Side-chain replacements in a nanobody against UPF0102 protein ENM20_04105

Target, the bacterial UPF0102 protein ENM20_04105: MSPKTSSFARGRDAEERAAEYLERLGYRIIGRNVRVGRLGEIDLVAYDGEVLVFIEVKARSSKRFGLPEDALTLRKQRRLLEVARAYLSLSGLEGIVCRFDVIALELGAQPPAIRLYRNAFGSEEAL

Starting nanobody (VHH): QVQLVETGGGLVQPGGSLRLSCTASGFTFPIVFMTWYRQAPGKQRELVAVIRIGDDKTNYTDSVRGRFTISRDNTKNMVYLQMNSLKPEDTAVYYCNVNMDGSWGQGTQVTVSS

A model of the two together, with the target as the first chain:
């Protein structure tokens, strides 16, 4: 364990591990730290088959996984929806089927503990 | 490592034109679309134009629609931005990008001054 790892540095390590995990599941990562104007950032954008997936990565130092700690607040969910809509509009991908996933990682675990929550909020649908 | 190299910036008068070029290399992921962004001093980087790989469908932010044209050549790793009817508010550092990814080059300065 790095004794000087900041939450920012741990967030980047978690995103790298999340991307590797998702690729092993067959996701095709197409963007990392995707930012749309002043609206915010999406940690990962990927295809799962033909579905475009917006992914939030949550890093933890606790070994416990559970819905309250792994869930996104309603405020964050709304923020991610706004960013995703802007992404689709500006990229010309309106009407594509998309969804939101959350991936939670415990960085101190051996082996690393990873939980993927497919369709963590909303429904698989066109925005 | 992803490398993005932007060229073609410069100083022009209002109403003038510039053509920006971008070479992108070093990706380990498929390119789905390429974009231009810009960042004015003291402002956040904003998306300007996008071109989708495959069918070359384009889209633009409203402030440049009809004045700027994004294009690419037959290779998938080069993108251009033709900027016509330039206005002082177009002054910014311009960056190209692939897939709206978080990797960035140095950009190229465009200055529109009367």
């Amino acid at each position: 364990m790095s004794p000087k790892t900041s939450s920012f540095a741990r967030g980047r390590d978690a995103e790298e591990r999340a991307a590797e995990y998702l690729e092993r599941l067959g996701y095709r990562i197409i963007g990392r730290n995707v930012r749309v104007g002043r609206l915010g950032e999406i940690d990962l954008v990927a295809y799962d088959g033909e579905v475009l997936v917006f992914i939030e990565v949550k890093a933890r130092s606790s070994k416990r996984f559970g819905l309250p700690e792994d869930a996104l607040t309603l405020r964050k969910q709304r923020r991610l929806l706004e960013v995703a809509r802007a992404y689709l509009s500006l990229s010309g991908l309106e009407g594509i089927v998309c969804r939101f996933d959350v991936i939670a990682l415990e960085l101190g675990a051996q082996p690393p503990a990873i939980r993927l929550y497919r369709n963590a909020f909303g429904s698989e649908e066109a925005l | 490592q992803v490398q993005l190299v932007e060229t073609g910036g410069g100083l022009v008068q209002p109403g003038g034109s510039l053509r920006l070029s971008c070479t992108a290399s070093g990706f380990t992921f498929p390119i789905v679309f390429m974009t231009w962004y810009r960042q004015a001093p003291g402002k956040q980087r904003e998306l300007v134009a996008v071109i989708r790989i495959g069918d070359d469908k384009t889209n633009y932010t409203d402030s440049v629609r009809g004045r700027f044209t994004i294009s690419r050549d037959n290779t998938k790793n080069m993108v251009y931005l033709q900027m016509n009817s330039l206005k002082p508010e177009d002054t910014a550092v311009y960056y190209c990008n692939v897939n709206m990814d978080g990797s960035w080059g140095q950009g190229t300065q465009v200055t529109v001054s009367s």

The site combined a stretch of target strand and loop, from R28 to R38, with a helix carrying Y87, S89, L90 and S91 and the loop after it, G92 to E94. In the starting design, CDR3 hydrogen-bonded to the backbone of target I30 and R32, while binder F33, L47 and M100 rested against the helix. Residues are numbered sequentially along each chain, without an antibody numbering scheme. All structures and outcomes here were computed, and none was measured.

1. The first mutant was F29Y/V32W/G102Y. In CDR1, F29 had grazed target I29 and I30, and V32 had grazed target I30; in CDR3, G102 had shared a backbone hydrogen bond with target R32. Predicted affinity fell sharply against the starting design, which remained the parent sequence. No reliable pose emerged. A tyrosine may have crowded the backbone pairing at binder position 102, but all three side chains grew and none could be singled out.

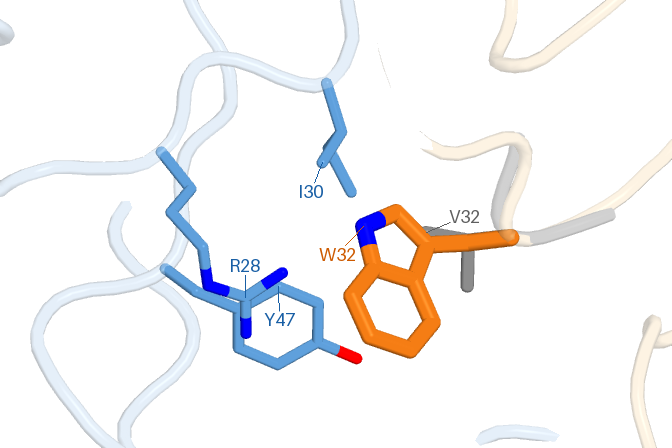
V32W overlaid on the parent pose, with the old side chain in gray, the new one in orange and target R28, I30 and Y47 in blue. Here and below, any dashes link polar atoms that lie close in one sampled model; a bond that most other predictions lack is treated as absent in the text.

2. V32E/F33D/M100V changed the light contact of V32 with target I30, the packing of F33 against target Y87 and S91, and that of M100 against target Y87 and L90. The combination was computed to be strongly unfavorable and was dropped. The nanobody could not be placed with confidence. Burying carboxylates near nonpolar groups is costly and valine lacks methionine's reach, so either effect could have contributed.

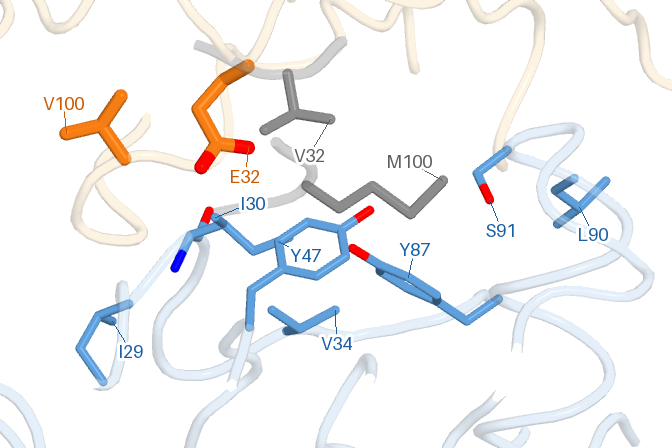
M100V and V32E on the parent pose, among target I30, V34, Y87 and L90.

3. In F29I/F33Y/R52L, the residues replaced were F29 beside target I29 and I30, F33 on target Y87 and S91, and R52 of CDR2, which had hydrogen-bonded to the backbone of target G92. This mutant badly underperformed the parent sequence in silico and gave no dependable pose. A leucine side chain cannot donate that hydrogen bond, though this loss could not be separated from the CDR1 changes.

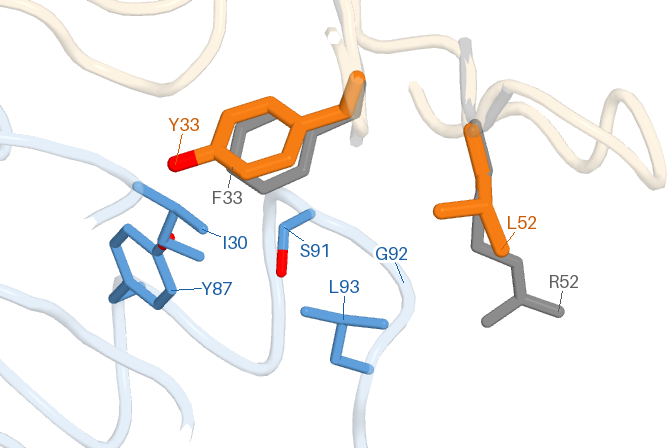
F33Y and R52L on the parent pose, near target Y87, S91, G92 and L93.

4. N59I replaced a CDR2 asparagine that had only brushed target L90. Predicted affinity rose, and the mutant became the parent sequence. Binder I59 made light contact with both S89 and L90 of the target helix. A nonpolar side chain plausibly suited the neighboring leucine better than an amide did, although such marginal contacts offered only a partial explanation.

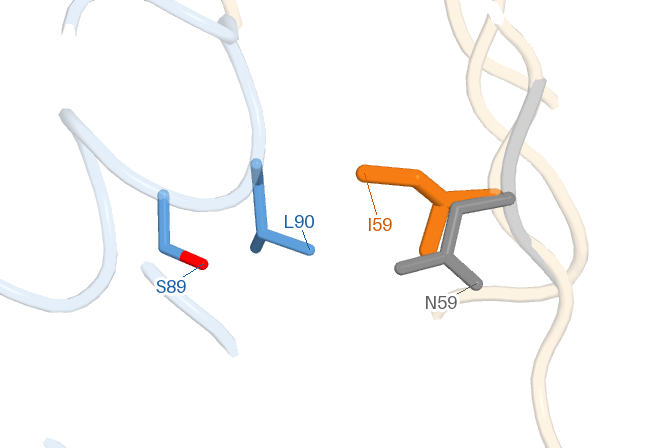
N59I beside target S89 and L90, with the earlier binder laid onto the new pose.

5. T28A/P30D/F33V altered three CDR1 residues: T28 had no lasting target contact, P30 had leaned on target I30, and F33 had covered target Y87 and S91. The set was predicted to boost binding, and all three replacements were carried forward. Binder D30 formed a salt bridge with target R28, V33 touched target S91 alone, and A28 stayed free. Elsewhere, binder M100 gained a backbone hydrogen bond with target R35, while binder R52 traded its hydrogen bond to target G92 for packing against S91. The charge pair and the extended backbone pairing were plausible causes, but no replacement was tested alone.

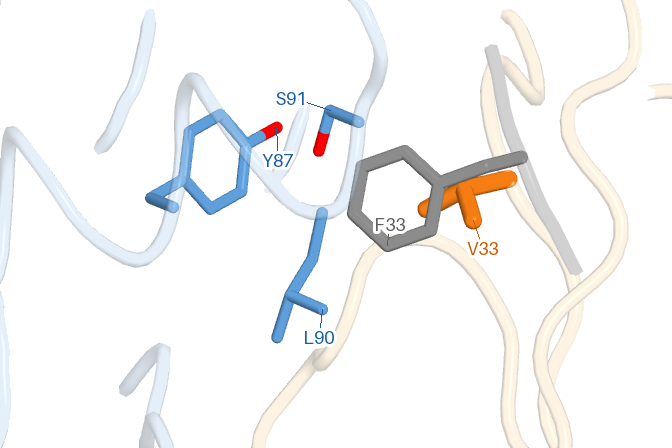
F33V facing target Y87, L90 and S91.

6. F29V shortened a side chain that, in the new parent sequence, lay against target I30. Predicted affinity dropped steeply, and no trustworthy complex was obtained. Valine, short and branched close to the backbone, probably could not fill the space the ring had occupied.

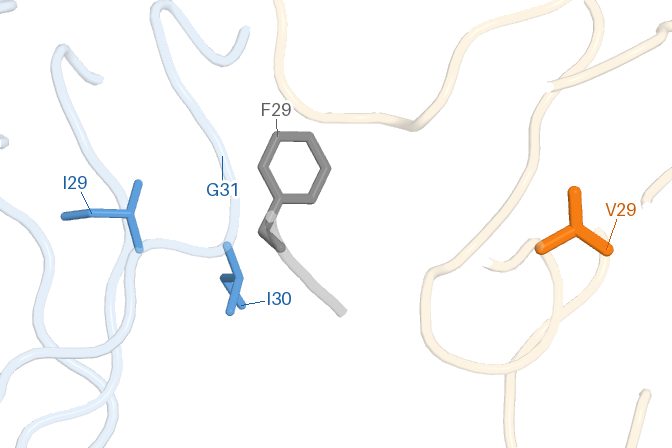
F29V on the parent pose, next to target I29, I30 and G31.

7. G54S added a small polar side chain at a CDR2 position with no consistent target contact. Predicted affinity was essentially unchanged, so G54 was retained. Binder S54 skimmed target G92, and binder R52 gained a salt bridge with target E94. Exposed charge pairs often do little more than repay the cost of shedding water, which may be why the extra contact brought no clear benefit.

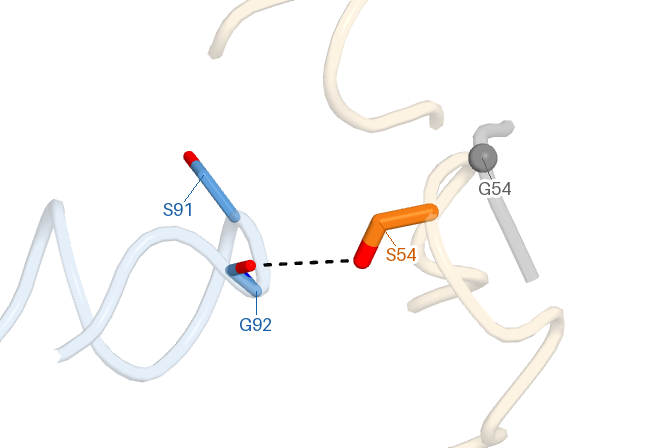
G54S near target S91 and G92.

8. R52K/D101T/G102Q involved both parts of the site. Binder R52 had rested on target S91 and G92, D101 had hydrogen-bonded to the backbone of target R32, and G102 had paired its backbone with target R32 and N33. The mutant was computed to be far less favorable than the parent sequence, and its placement was uncertain. Lysine preserved the charge but not the flat guanidinium group, and the CDR3 replacements may have disturbed the backbone pairing; their shares were unresolved.

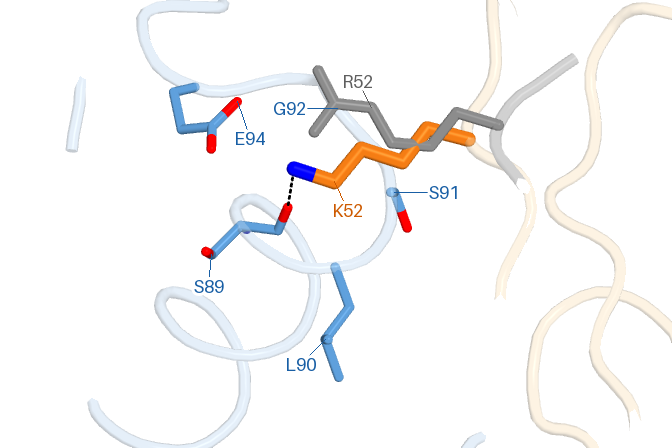
R52K with target L90, S91, G92 and E94.

9. R52T changed only the arginine lying against target S91 and G92. It was predicted to diminish binding severely, leaving no credible pose. This isolated the importance of binder R52 and suggested that its long side chain was needed to reach the end of the target helix. The leucine and lysine mutants were consistent with a preference for arginine, though both carried other changes.

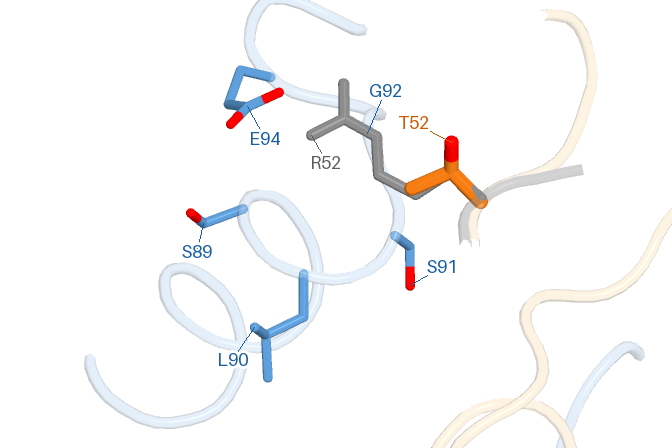
R52T on the parent pose, near target L90, S91, G92 and E94.

10. F29L exchanged the ring on target I30 for an aliphatic side chain longer than valine. The mutant underperformed in silico by a wide margin, with no well-defined binding mode. Hydrophobicity alone was apparently insufficient at binder position 29, and shape or reach seemed more likely to matter.

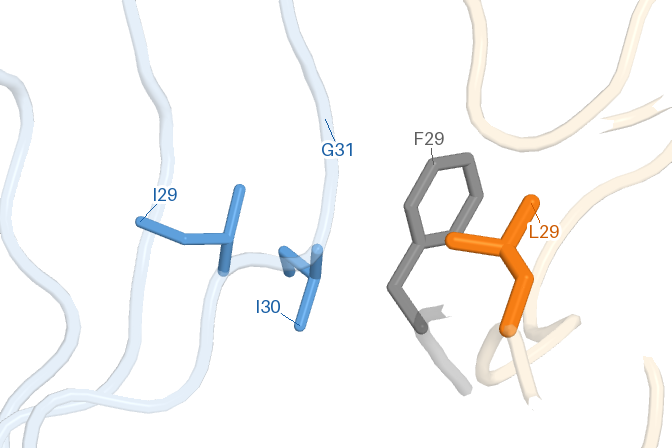
F29L superposed on the parent pose, with target I29, I30 and G31.

11. V33H/N99V/D101E replaced the valine touching target S91 and two CDR3 residues, N99 and D101, that had hydrogen-bonded to the backbone of target I30 and R32, respectively. A large fall in predicted affinity followed, and new contacts could not be assigned. Valine has no polar side-chain group, glutamate moves the carboxylate outward, and histidine adds bulk by the helix. Any of these might have been responsible.

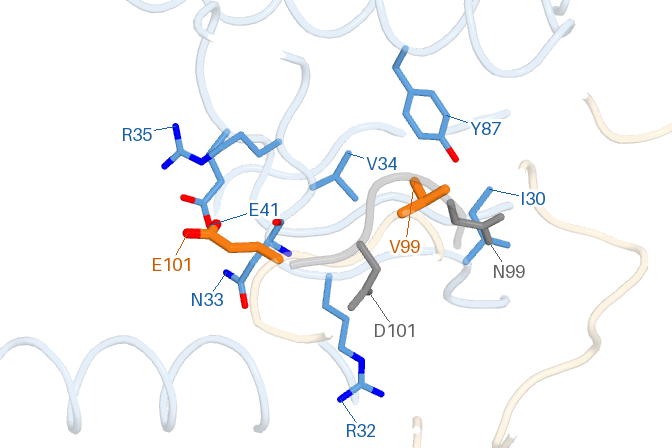
N99V and D101E on the parent pose, among target I30, R32, N33, R35 and Y87.

12. D56G removed a CDR2 side chain that had made no persistent contact with the target. The replacement was computed to be highly unfavorable and yielded no reliable pose. Interface contacts did not explain this. Binder D56 may have helped shape its loop, or glycine may have made the loop too flexible.

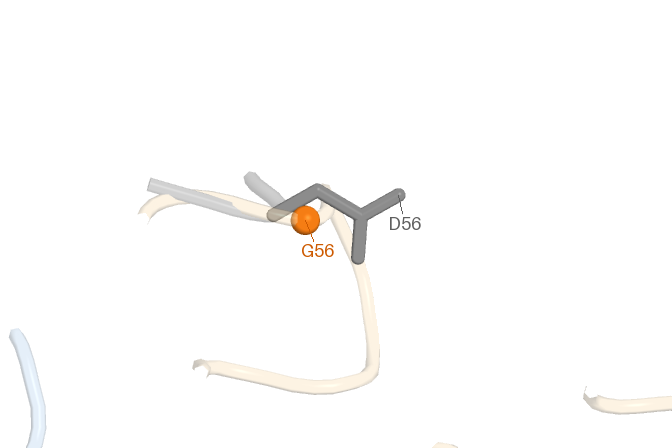
D56G on the parent pose, with no target residue close enough to be drawn.

13. F29I, earlier part of mutant 3, was now made alone at the phenylalanine resting on target I30. Predicted affinity fell far below that of the parent sequence, and the complex was poorly defined. Together with valine and leucine, this suggested that branched aliphatic side chains fitted the position badly.

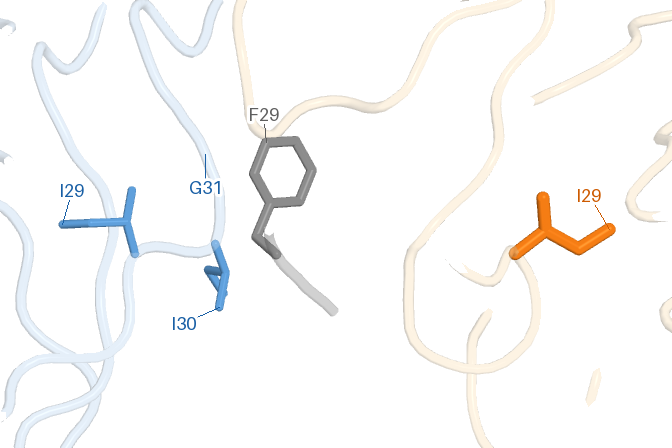
F29I overlaid on the parent pose, beside target I29, I30 and G31.

14. N99Q added one methylene to the CDR3 residue that had hydrogen-bonded to the backbone of target I30. The change was predicted to diminish binding greatly, and no convincing pose remained. Because the amide was preserved, geometry was the likely cause: a backbone partner has little freedom to follow a displaced side chain.

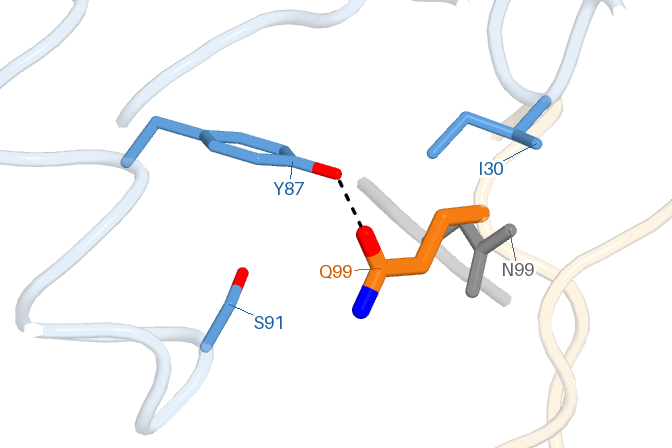
N99Q with target I30, Y87 and S91.

15. F29R put a long, positively charged side chain in place of the ring against target I30. This mutant outperformed the parent sequence in silico and succeeded it. Binder R29 lay close to target R28, a like-charge pairing that did not itself explain the gain. However, binder D30 now packed against target I30, and binder V32 against target L93, so CDR1 may have settled into a better fit. Arginine shares reach and a flat end with phenylalanine, which might distinguish both from the branched aliphatic residues; tyrosine had been tried only alongside other replacements.

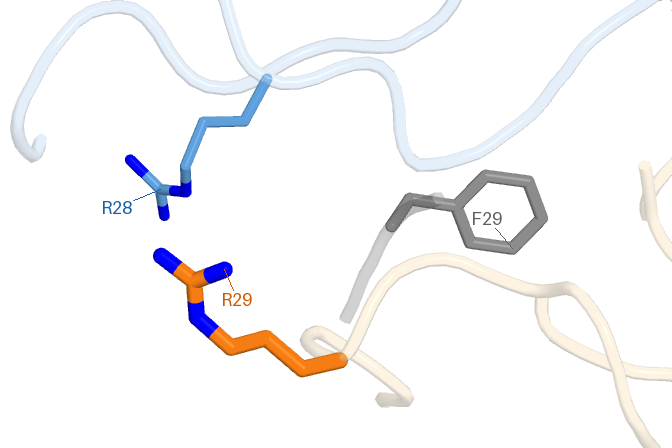
F29R beside target R28, with the earlier binder laid onto the new pose.

16. M100V, previously part of mutant 2, was made singly. Binder M100 had paired its backbone with target R35 and nestled against target V36, Y87 and L90. Predicted affinity fell heavily, and methionine was kept. The mutant had no dependable pose. Valine was probably too short to span the target strand and helix as the flexible methionine had.

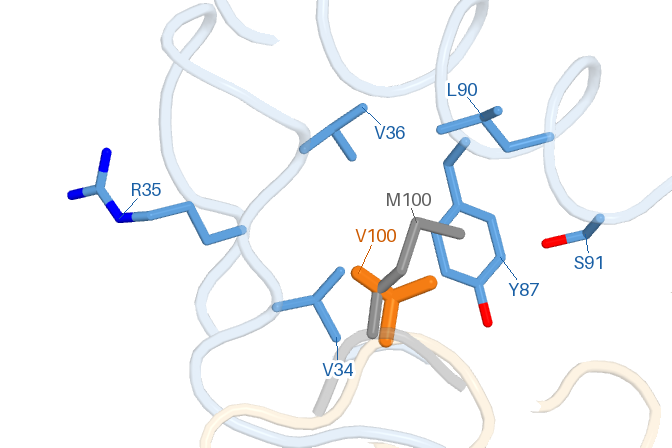
M100V on the parent pose, surrounded by target R35, V36, Y87 and L90.

The best design overall was mutant 15, which carried T28A/F29R/P30D/F33V/N59I. Its predicted binding was far better than that of the starting nanobody, and its interface was modelled with moderate confidence.

Final sequence: QVQLVETGGGLVQPGGSLRLSCTASGFARDIVVMTWYRQAPGKQRELVAVIRIGDDKTIYTDSVRGRFTISRDNTKNMVYLQMNSLKPEDTAVYYCNVNMDGSWGQGTQVTVSS

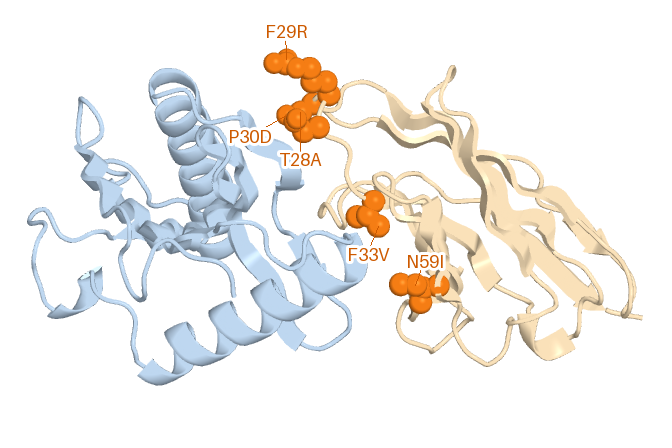
The whole final complex, with the target in pale blue, the binder in pale orange and side chains that differ from the start as orange spheres.

For this target, the predictions favored a CDR3 hydrogen-bonded along the backbone of target I30, R32, N33 and R35. That arrangement used the short amide of binder N99, the long nonpolar M100 reaching target V36, Y87 and L90, and binder D101 and G102, although the last two were changed only in combinations. In CDR2 they favored R52 against target L90, S91 and G92, an isoleucine at 59, and D56 over glycine despite its lack of contacts. Framework Q44 hydrogen-bonded to target R38 but was never varied.

In CDR1, the predictions favored arginine over phenylalanine at 29 and, as a set with A28, an acidic D30 facing target R28 and a compact V33 on target S91; binder V32 added nonpolar contact with target L93. The clearest changes to avoid in the binder were branched aliphatic residues at 29, a short side chain at 52 or 100, a longer amide at 99, and glycine at 56.